# Shaping a nanobody against nucleoside diphosphate kinase

The target is a nucleoside diphosphate kinase from Verrucomicrobiota, an enzyme that transfers phosphate between nucleotides. The site combines an aromatic patch around its Y57 and F60 with two stretches rich in polar residues, T91 to A94 and N107 to T112.

Target sequence: MQKTLIIFKPDCMEKNLMGTVLARFEKAGLTLAACRMLRIDDALVRSHYAHLVNEPYFDFLSNWMKSRPVVAAVLKGENAIAKARELLGPTKSAAAPAGTIRGDFGNKEIVTYNVCHASDGEESAAAEIARFFPQEEIFA

Starting nanobody: QVQLQESGGGLVQAGGSLRLSCAASGSPVRQYFQTWYRQAPGKQREWVATMPSPTKTLYASSVEGRFTLSRDNAKNTVYLQMNSLKPEDTAVYYCNLHDGETSYWGQGTQVTVSS

Backbone model:
């Protein structure tokens, strides 16, 4: 079964939406394979967002992601990577259609407050899962 | 496709003020990080100001207290109000929109501050 990494971001946690969002993934046939609540530290945020570390808004993004405990999860299922991203919607919540997670719950004024992260491909999913979970904490 | 057009540059005496505008089409500016950069002749492009949220604006130390970044969602336009201008503010100023994946740039507007 294909696996993908999900992060329920600080805005998701702040609004108490984690259960609502997880239920959408489960209704679409994705099954939880790992789950942990954590405070993202500086090393983890820099490795996860390595492609953005030189952007002038990176400190804003980094401080936001570290601002409270988040939940990271591994979901599994047929075409899990593409399916999770389809349910989530485009990165810009203001551009996300109604019925997608970001369209229904994302902040229309603050790009980084977009509810949930989902891996965007097989290579990134493998790297992200390994970054957040030891292999023994991921269940088939 | 997002297109950006900067305007409002020109020649101004030291101590003067200018307001730069960045009019956007194709997508609302509020969906992006809105950033101004500048590039003086022979120098690397330098960050000036960023609006990561409606209530948070970040400035380079060289312009803080003198420049104000704002936006008008109805006009789909980002502004840079530049006060107390100095000759070292002379540069081409570029508007940038970025969403974490894609970056859009304008063609720039020249600001020249004479002593």

Every structure here is predicted, and every verdict on binding is computed from those structures rather than measured. Numbering runs sequentially along each chain, not by an antibody scheme. All changes are in the nanobody, and each variant is compared with the parent sequence, the best design so far.

## CDR contacts around target Y57 and K92

What does Q31M + H98L do? Q31 in CDR1 rests against target A94, while H98 in CDR3 lies against target Y57 and hydrogen-bonds to it. The variant ranks lower and is dropped. It has no reliable placement on the target. Both new side chains are nonpolar, and leucine cannot make the histidine's hydrogen bond, but either change could be responsible.

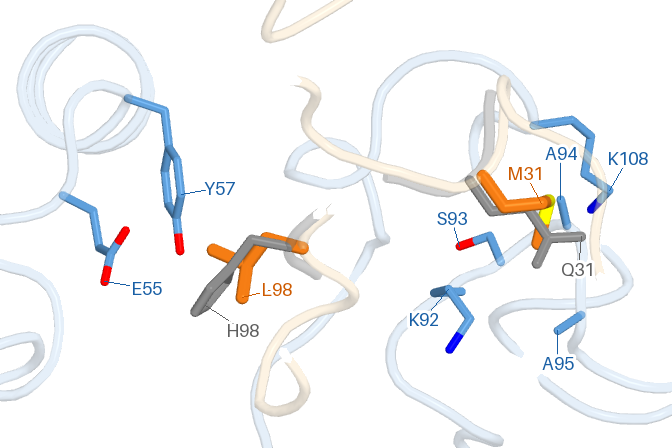
H98L + Q31M, laid onto the earlier pose near target Y57 and A94, with old side chains gray, new ones orange and target residues blue. In every panel, a dashed line is a polar contact in that particular model; a bond that most other predictions lack is treated as absent in the text.

How does P52Q + D99Y fare? P52 in CDR2 touches target F60, and D99 in CDR3 forms a salt bridge with target K92. The pair is predicted to diminish binding, so the parent stays. The modelled placement is uncertain. Losing a charge pair or putting a polar group beside F60 could each be costly.

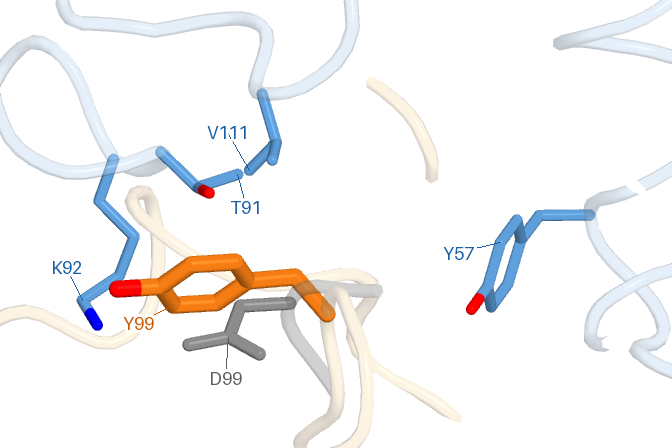
D99Y, laid onto the earlier pose near target T91 and K92.

What follows from R30S + Q31N + H98D? R30 in CDR1 makes a salt bridge with target E109, Q31 meets target A94, and H98 bonds to target Y57. This variant is predicted to boost binding and becomes the parent sequence.

S30 hydrogen-bonds to the backbone of target K108, and framework R71 to that of target E109. N31 only grazes the target, while D98 preserves the bond to Y57 despite the like charge of target E55 nearby. The backbone bonds may help, but no single change can take the credit.

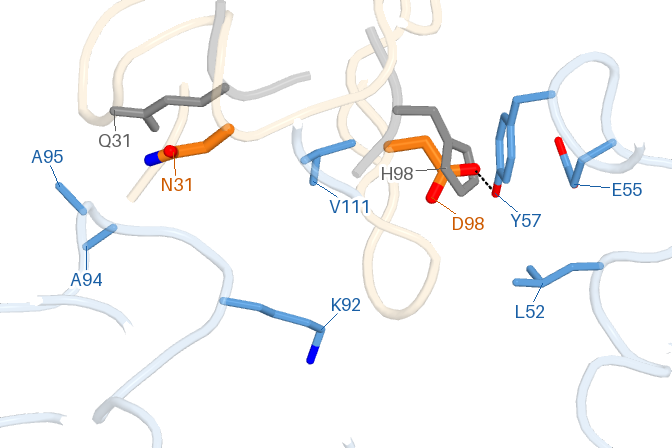
Q31N + H98D among target E55, Y57, K92 and A94.

What happens with G100V? G100 in CDR3 scarcely reaches target H51, L52 and Y57. Valine is predicted to stabilize the complex and is carried forward. It nestles against target L52 and Y57, and neighboring E101 settles against target T91, although R71 loses its backbone bond. Valine probably covers nonpolar surface that glycine leaves open.

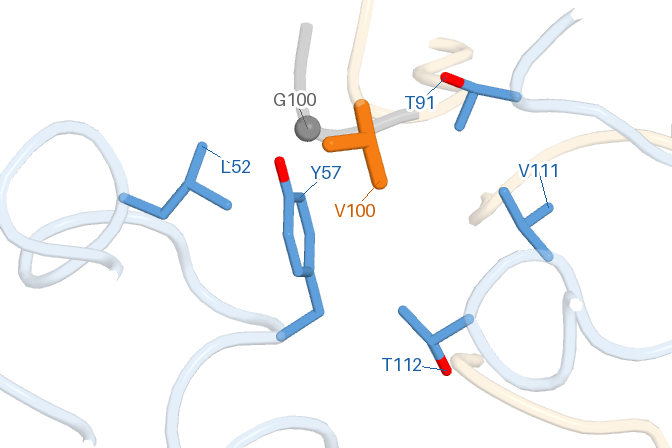
G100V beside target L52 and Y57.

What comes of S27N + D98E? S27 in CDR1 brushes target K92, and D98 hydrogen-bonds to target Y57. The variant ranks far lower and is discarded. No dependable pose emerges. The longer glutamate might miss Y57 or crowd the negative charge of target E55, though S27N may also contribute.

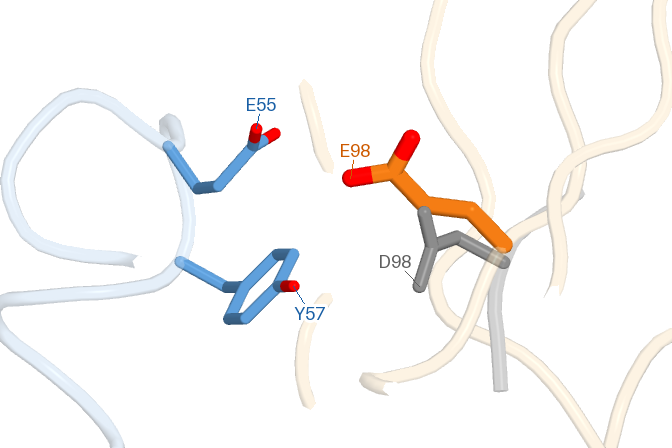
D98E near target E55 and Y57.

## From target F60 to the T91 and E109 loops

What is the effect of S53Y? S53 in CDR2 sits against target F60 and I110. Tyrosine is predicted to destabilize the complex severely, so serine stays. The nanobody can no longer be placed with confidence, which suggests that this spot has too little room for a much larger side chain.

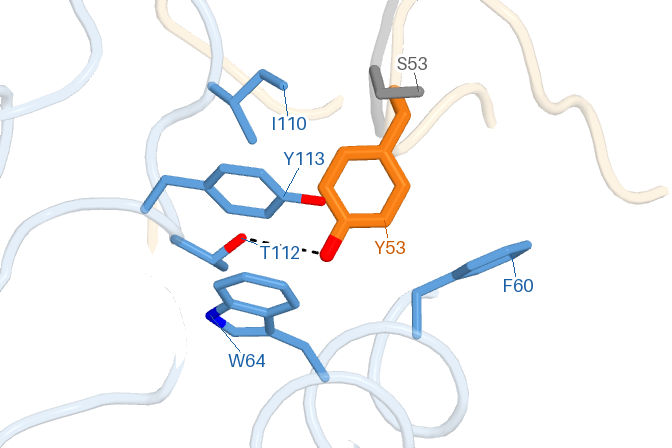
S53Y near target F60, W64 and I110.

Where does S27G + T35V + D99E lead? S27 and T35 in CDR1 lightly touch target K92 and P56, respectively, and D99 pairs with the charge of K92. Predicted binding diminishes sharply, and the parent is retained. The pose is unresolved. Glutamate keeps the charge, so its extra length or altered CDR1 geometry may be at fault.

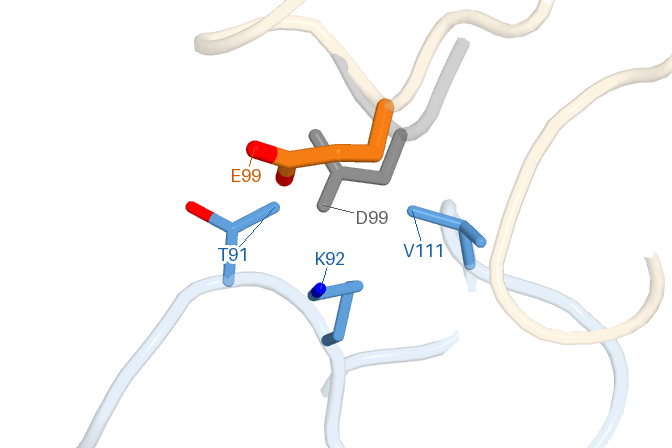
D99E near target T91, K92 and V111.

How about S30N + E101Y? S30 now only skims target E109, whereas E101 forms a salt bridge with target R85 and a hydrogen bond with target T91. The variant ranks much lower and is set aside. Its placement is unreliable. Replacing a well-paired carboxylate with a bulky neutral ring is a plausible cause, but S30N cannot be excluded.

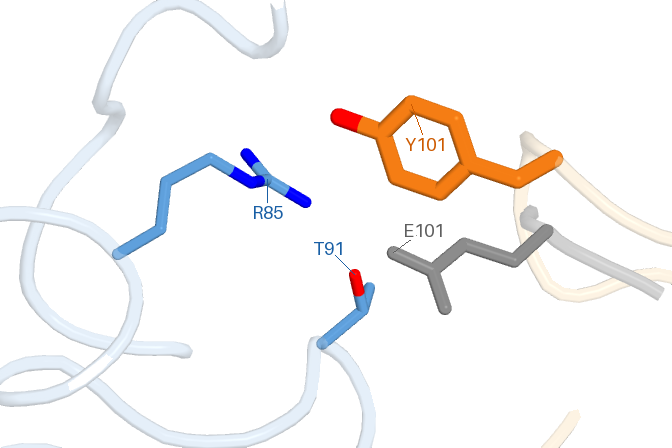
E101Y beside target R85 and T91.

What does S30R do? It returns the original arginine in place of a serine that has little contact with target E109. The change is predicted to boost binding and joins the parent sequence.

R30 lies along E109, and R71 forms a salt bridge with that glutamate. N31 loses contact with target K92, and E101 its bridge to target R85. A long, positive side chain likely suits this acidic spot, and the earlier gain from R30S + Q31N + H98D probably came from the other two changes.

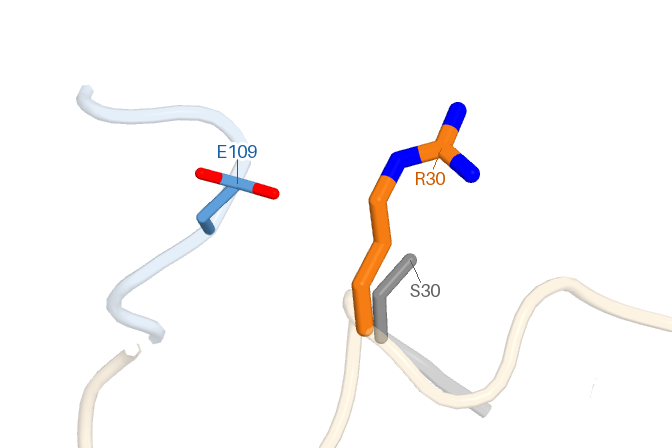
S30R next to target E109.

## CDR1 and CDR2 across target K92, Y57 and F60

What results from Y32S + P52L + V100G? Y32 in CDR1 hydrogen-bonds to target K92, P52 touches target F60, and V100 covers target L52 and Y57. The trio is predicted to destabilize the complex greatly and is dropped. No trustworthy pose is found. Undoing the favorable G100V probably contributes, but the effects are entangled.

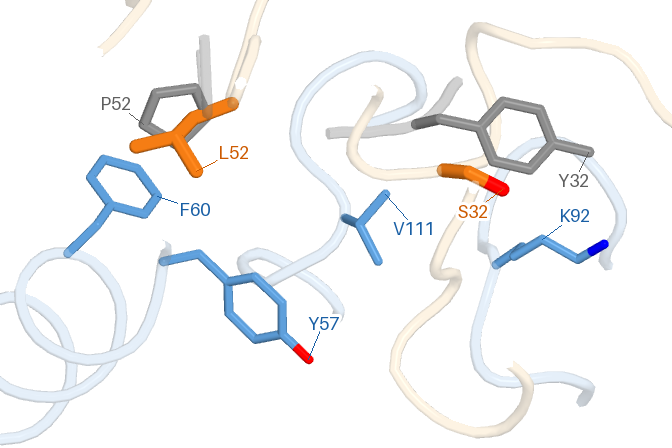
P52L + Y32S near target Y57, F60, K92 and V111.

And Y32S by itself? This replaces only the tyrosine that bonds to target K92. The variant ranks lower, leaving the parent unchanged. S32 makes just glancing contact with target K92 and V111, so serine is probably too short to engage the lysine.

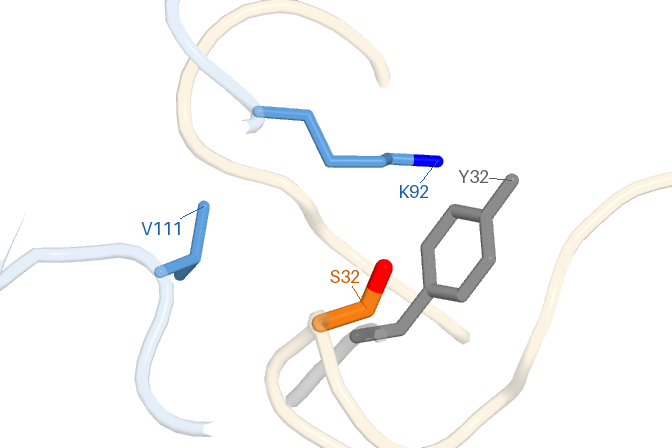
Y32S near target K92 and V111.

How does Y32Q + F33I compare? Y32 bonds to target K92, and F33 lies against target Y57, V111 and T112. Together the changes are predicted to stabilize the complex, and both are carried forward.

Q32 keeps the hydrogen bond, presumably because glutamine has the reach that serine lacks. I33 retains contact with Y57 and V111 but not T112. R30 gains a salt bridge with target E109, while D98 loses its bond to Y57. Which change drives the gain is unclear.

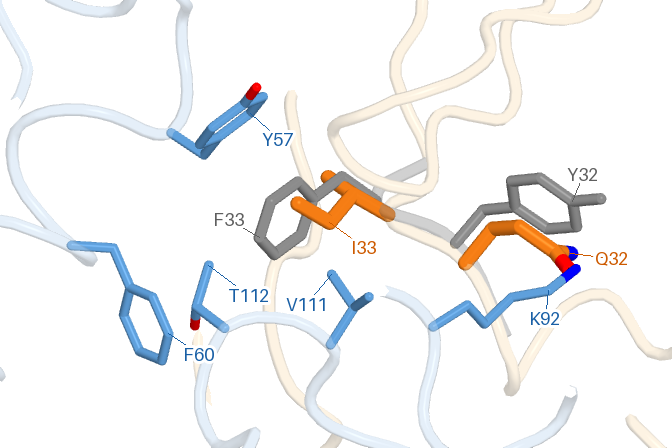
F33I + Y32Q among target Y57, K92, V111 and T112.

What does Q32S + I33F + P52L bring? Q32 bonds to target K92, I33 meets target Y57 and V111, and P52 rests on target F60. The combination is predicted to diminish binding and is not kept.

The nanobody's F33 and L52 each touch both Y57 and F60, and D98 regains its bond to Y57. However, S32 has no lasting target contact, and R30, S53 and P54 slip from target E109, F60 and I110, respectively. These losses may outweigh the added nonpolar contact.

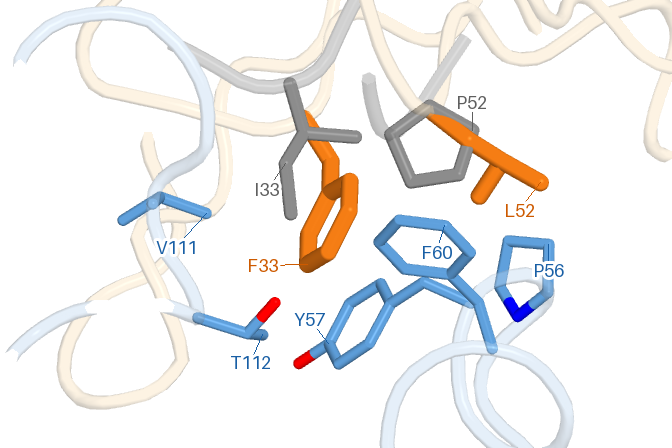
I33F + P52L among target Y57, F60, V111 and T112.

What happens with S53V + L58M? In CDR2, S53 touches target F60 and I110, while L58 is only marginally in contact with target P56 and F60. The variant ranks far lower, and the parent stands.

V53 keeps both of serine's partners, and M58 grazes P56. Elsewhere, the hydrogen bond to target K92 passes from Q32 to S27, and P54 leaves target E109. These contacts do not explain so large a drop. As with S53Y, extra bulk may be unwelcome, though L58M is not tested separately.

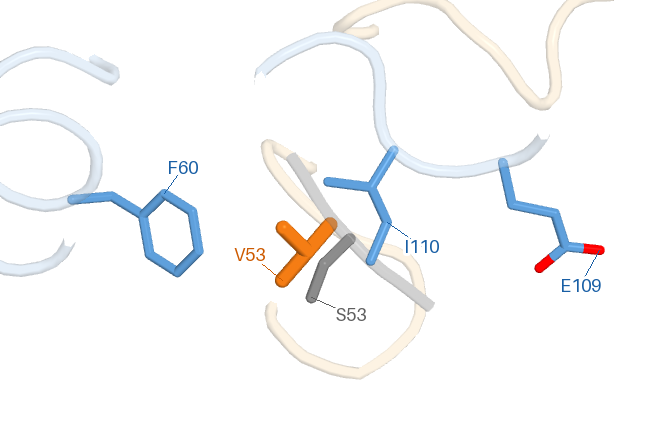
S53V near target F60, E109 and I110.

What about I33F + P52L with Q32 left in place? I33 again starts against target Y57 and V111, and P52 against target F60. This variant ranks higher and becomes the parent sequence.

F33 spans target Y57, F60, V111 and T112, and the nanobody's L52 joins it on Y57 and F60, probably covering the aromatic patch more fully. R30 bonds to the backbone of target K108. S27 takes over the bond to target K92, although Q32 still leans on that lysine. S53 leaves F60, and P54 leaves target I110. The only sequence difference from Q32S + I33F + P52L is at position 32, so glutamine is favored over serine even without its hydrogen bond.

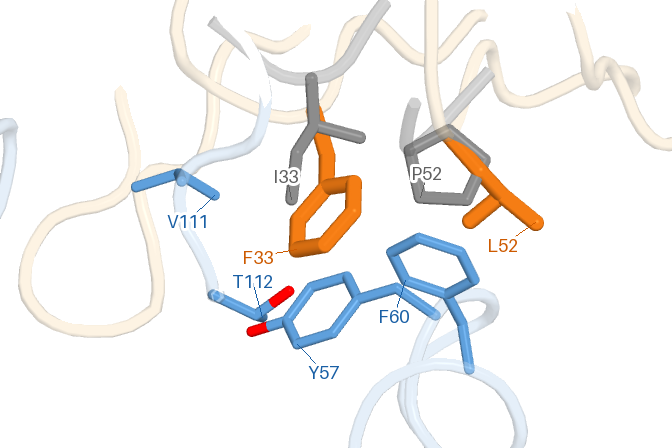
I33F + P52L against target Y57, F60, V111 and T112.

## The whole interface

The best design overall carries Q31N + Y32Q + P52L + H98D + G100V. It ranks far higher than the starting nanobody, and its interface is predicted with confidence.

Final nanobody: QVQLQESGGGLVQAGGSLRLSCAASGSPVRNQFQTWYRQAPGKQREWVATMLSPTKTLYASSVEGRFTLSRDNAKNTVYLQMNSLKPEDTAVYYCNLDDVETSYWGQGTQVTVSS

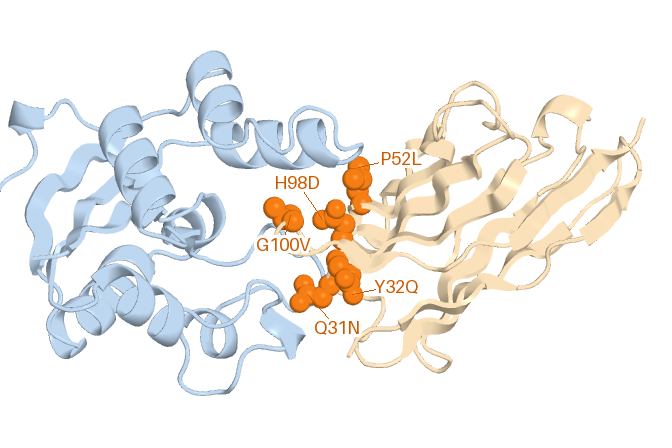
The final complex, with the target pale blue, the nanobody pale orange and side chains that differ from the start as orange spheres.

## What this target wants from a binder

At target Y57 and F60, the predictions favor nonpolar cover from phenylalanine at binder position 33 and leucine at 52, with framework W47 on target P56. Aspartate at 98 supplies a hydrogen bond to Y57. Valine is favored over glycine at 100, although it is not a clear contact in the final model.

Around target K92, the favored side chains are polar: serine at 27, a long one such as glutamine at 32, and aspartate at 99. In the final model, asparagine at 31 bonds to the backbone of target S93, A94 and N107, and glutamate at 101 engages target R85 and T91. The loop holding target K108 and E109 suits arginines at binder positions 30 and 71.

The clearest things to avoid are tyrosine at 53, where small serine is favored, and shortening position 32 to serine. Lengthening the aspartate at 98 or 99, or swapping the acid at 99 or 101 for tyrosine, also looks unfavorable, though each was tried only alongside other changes.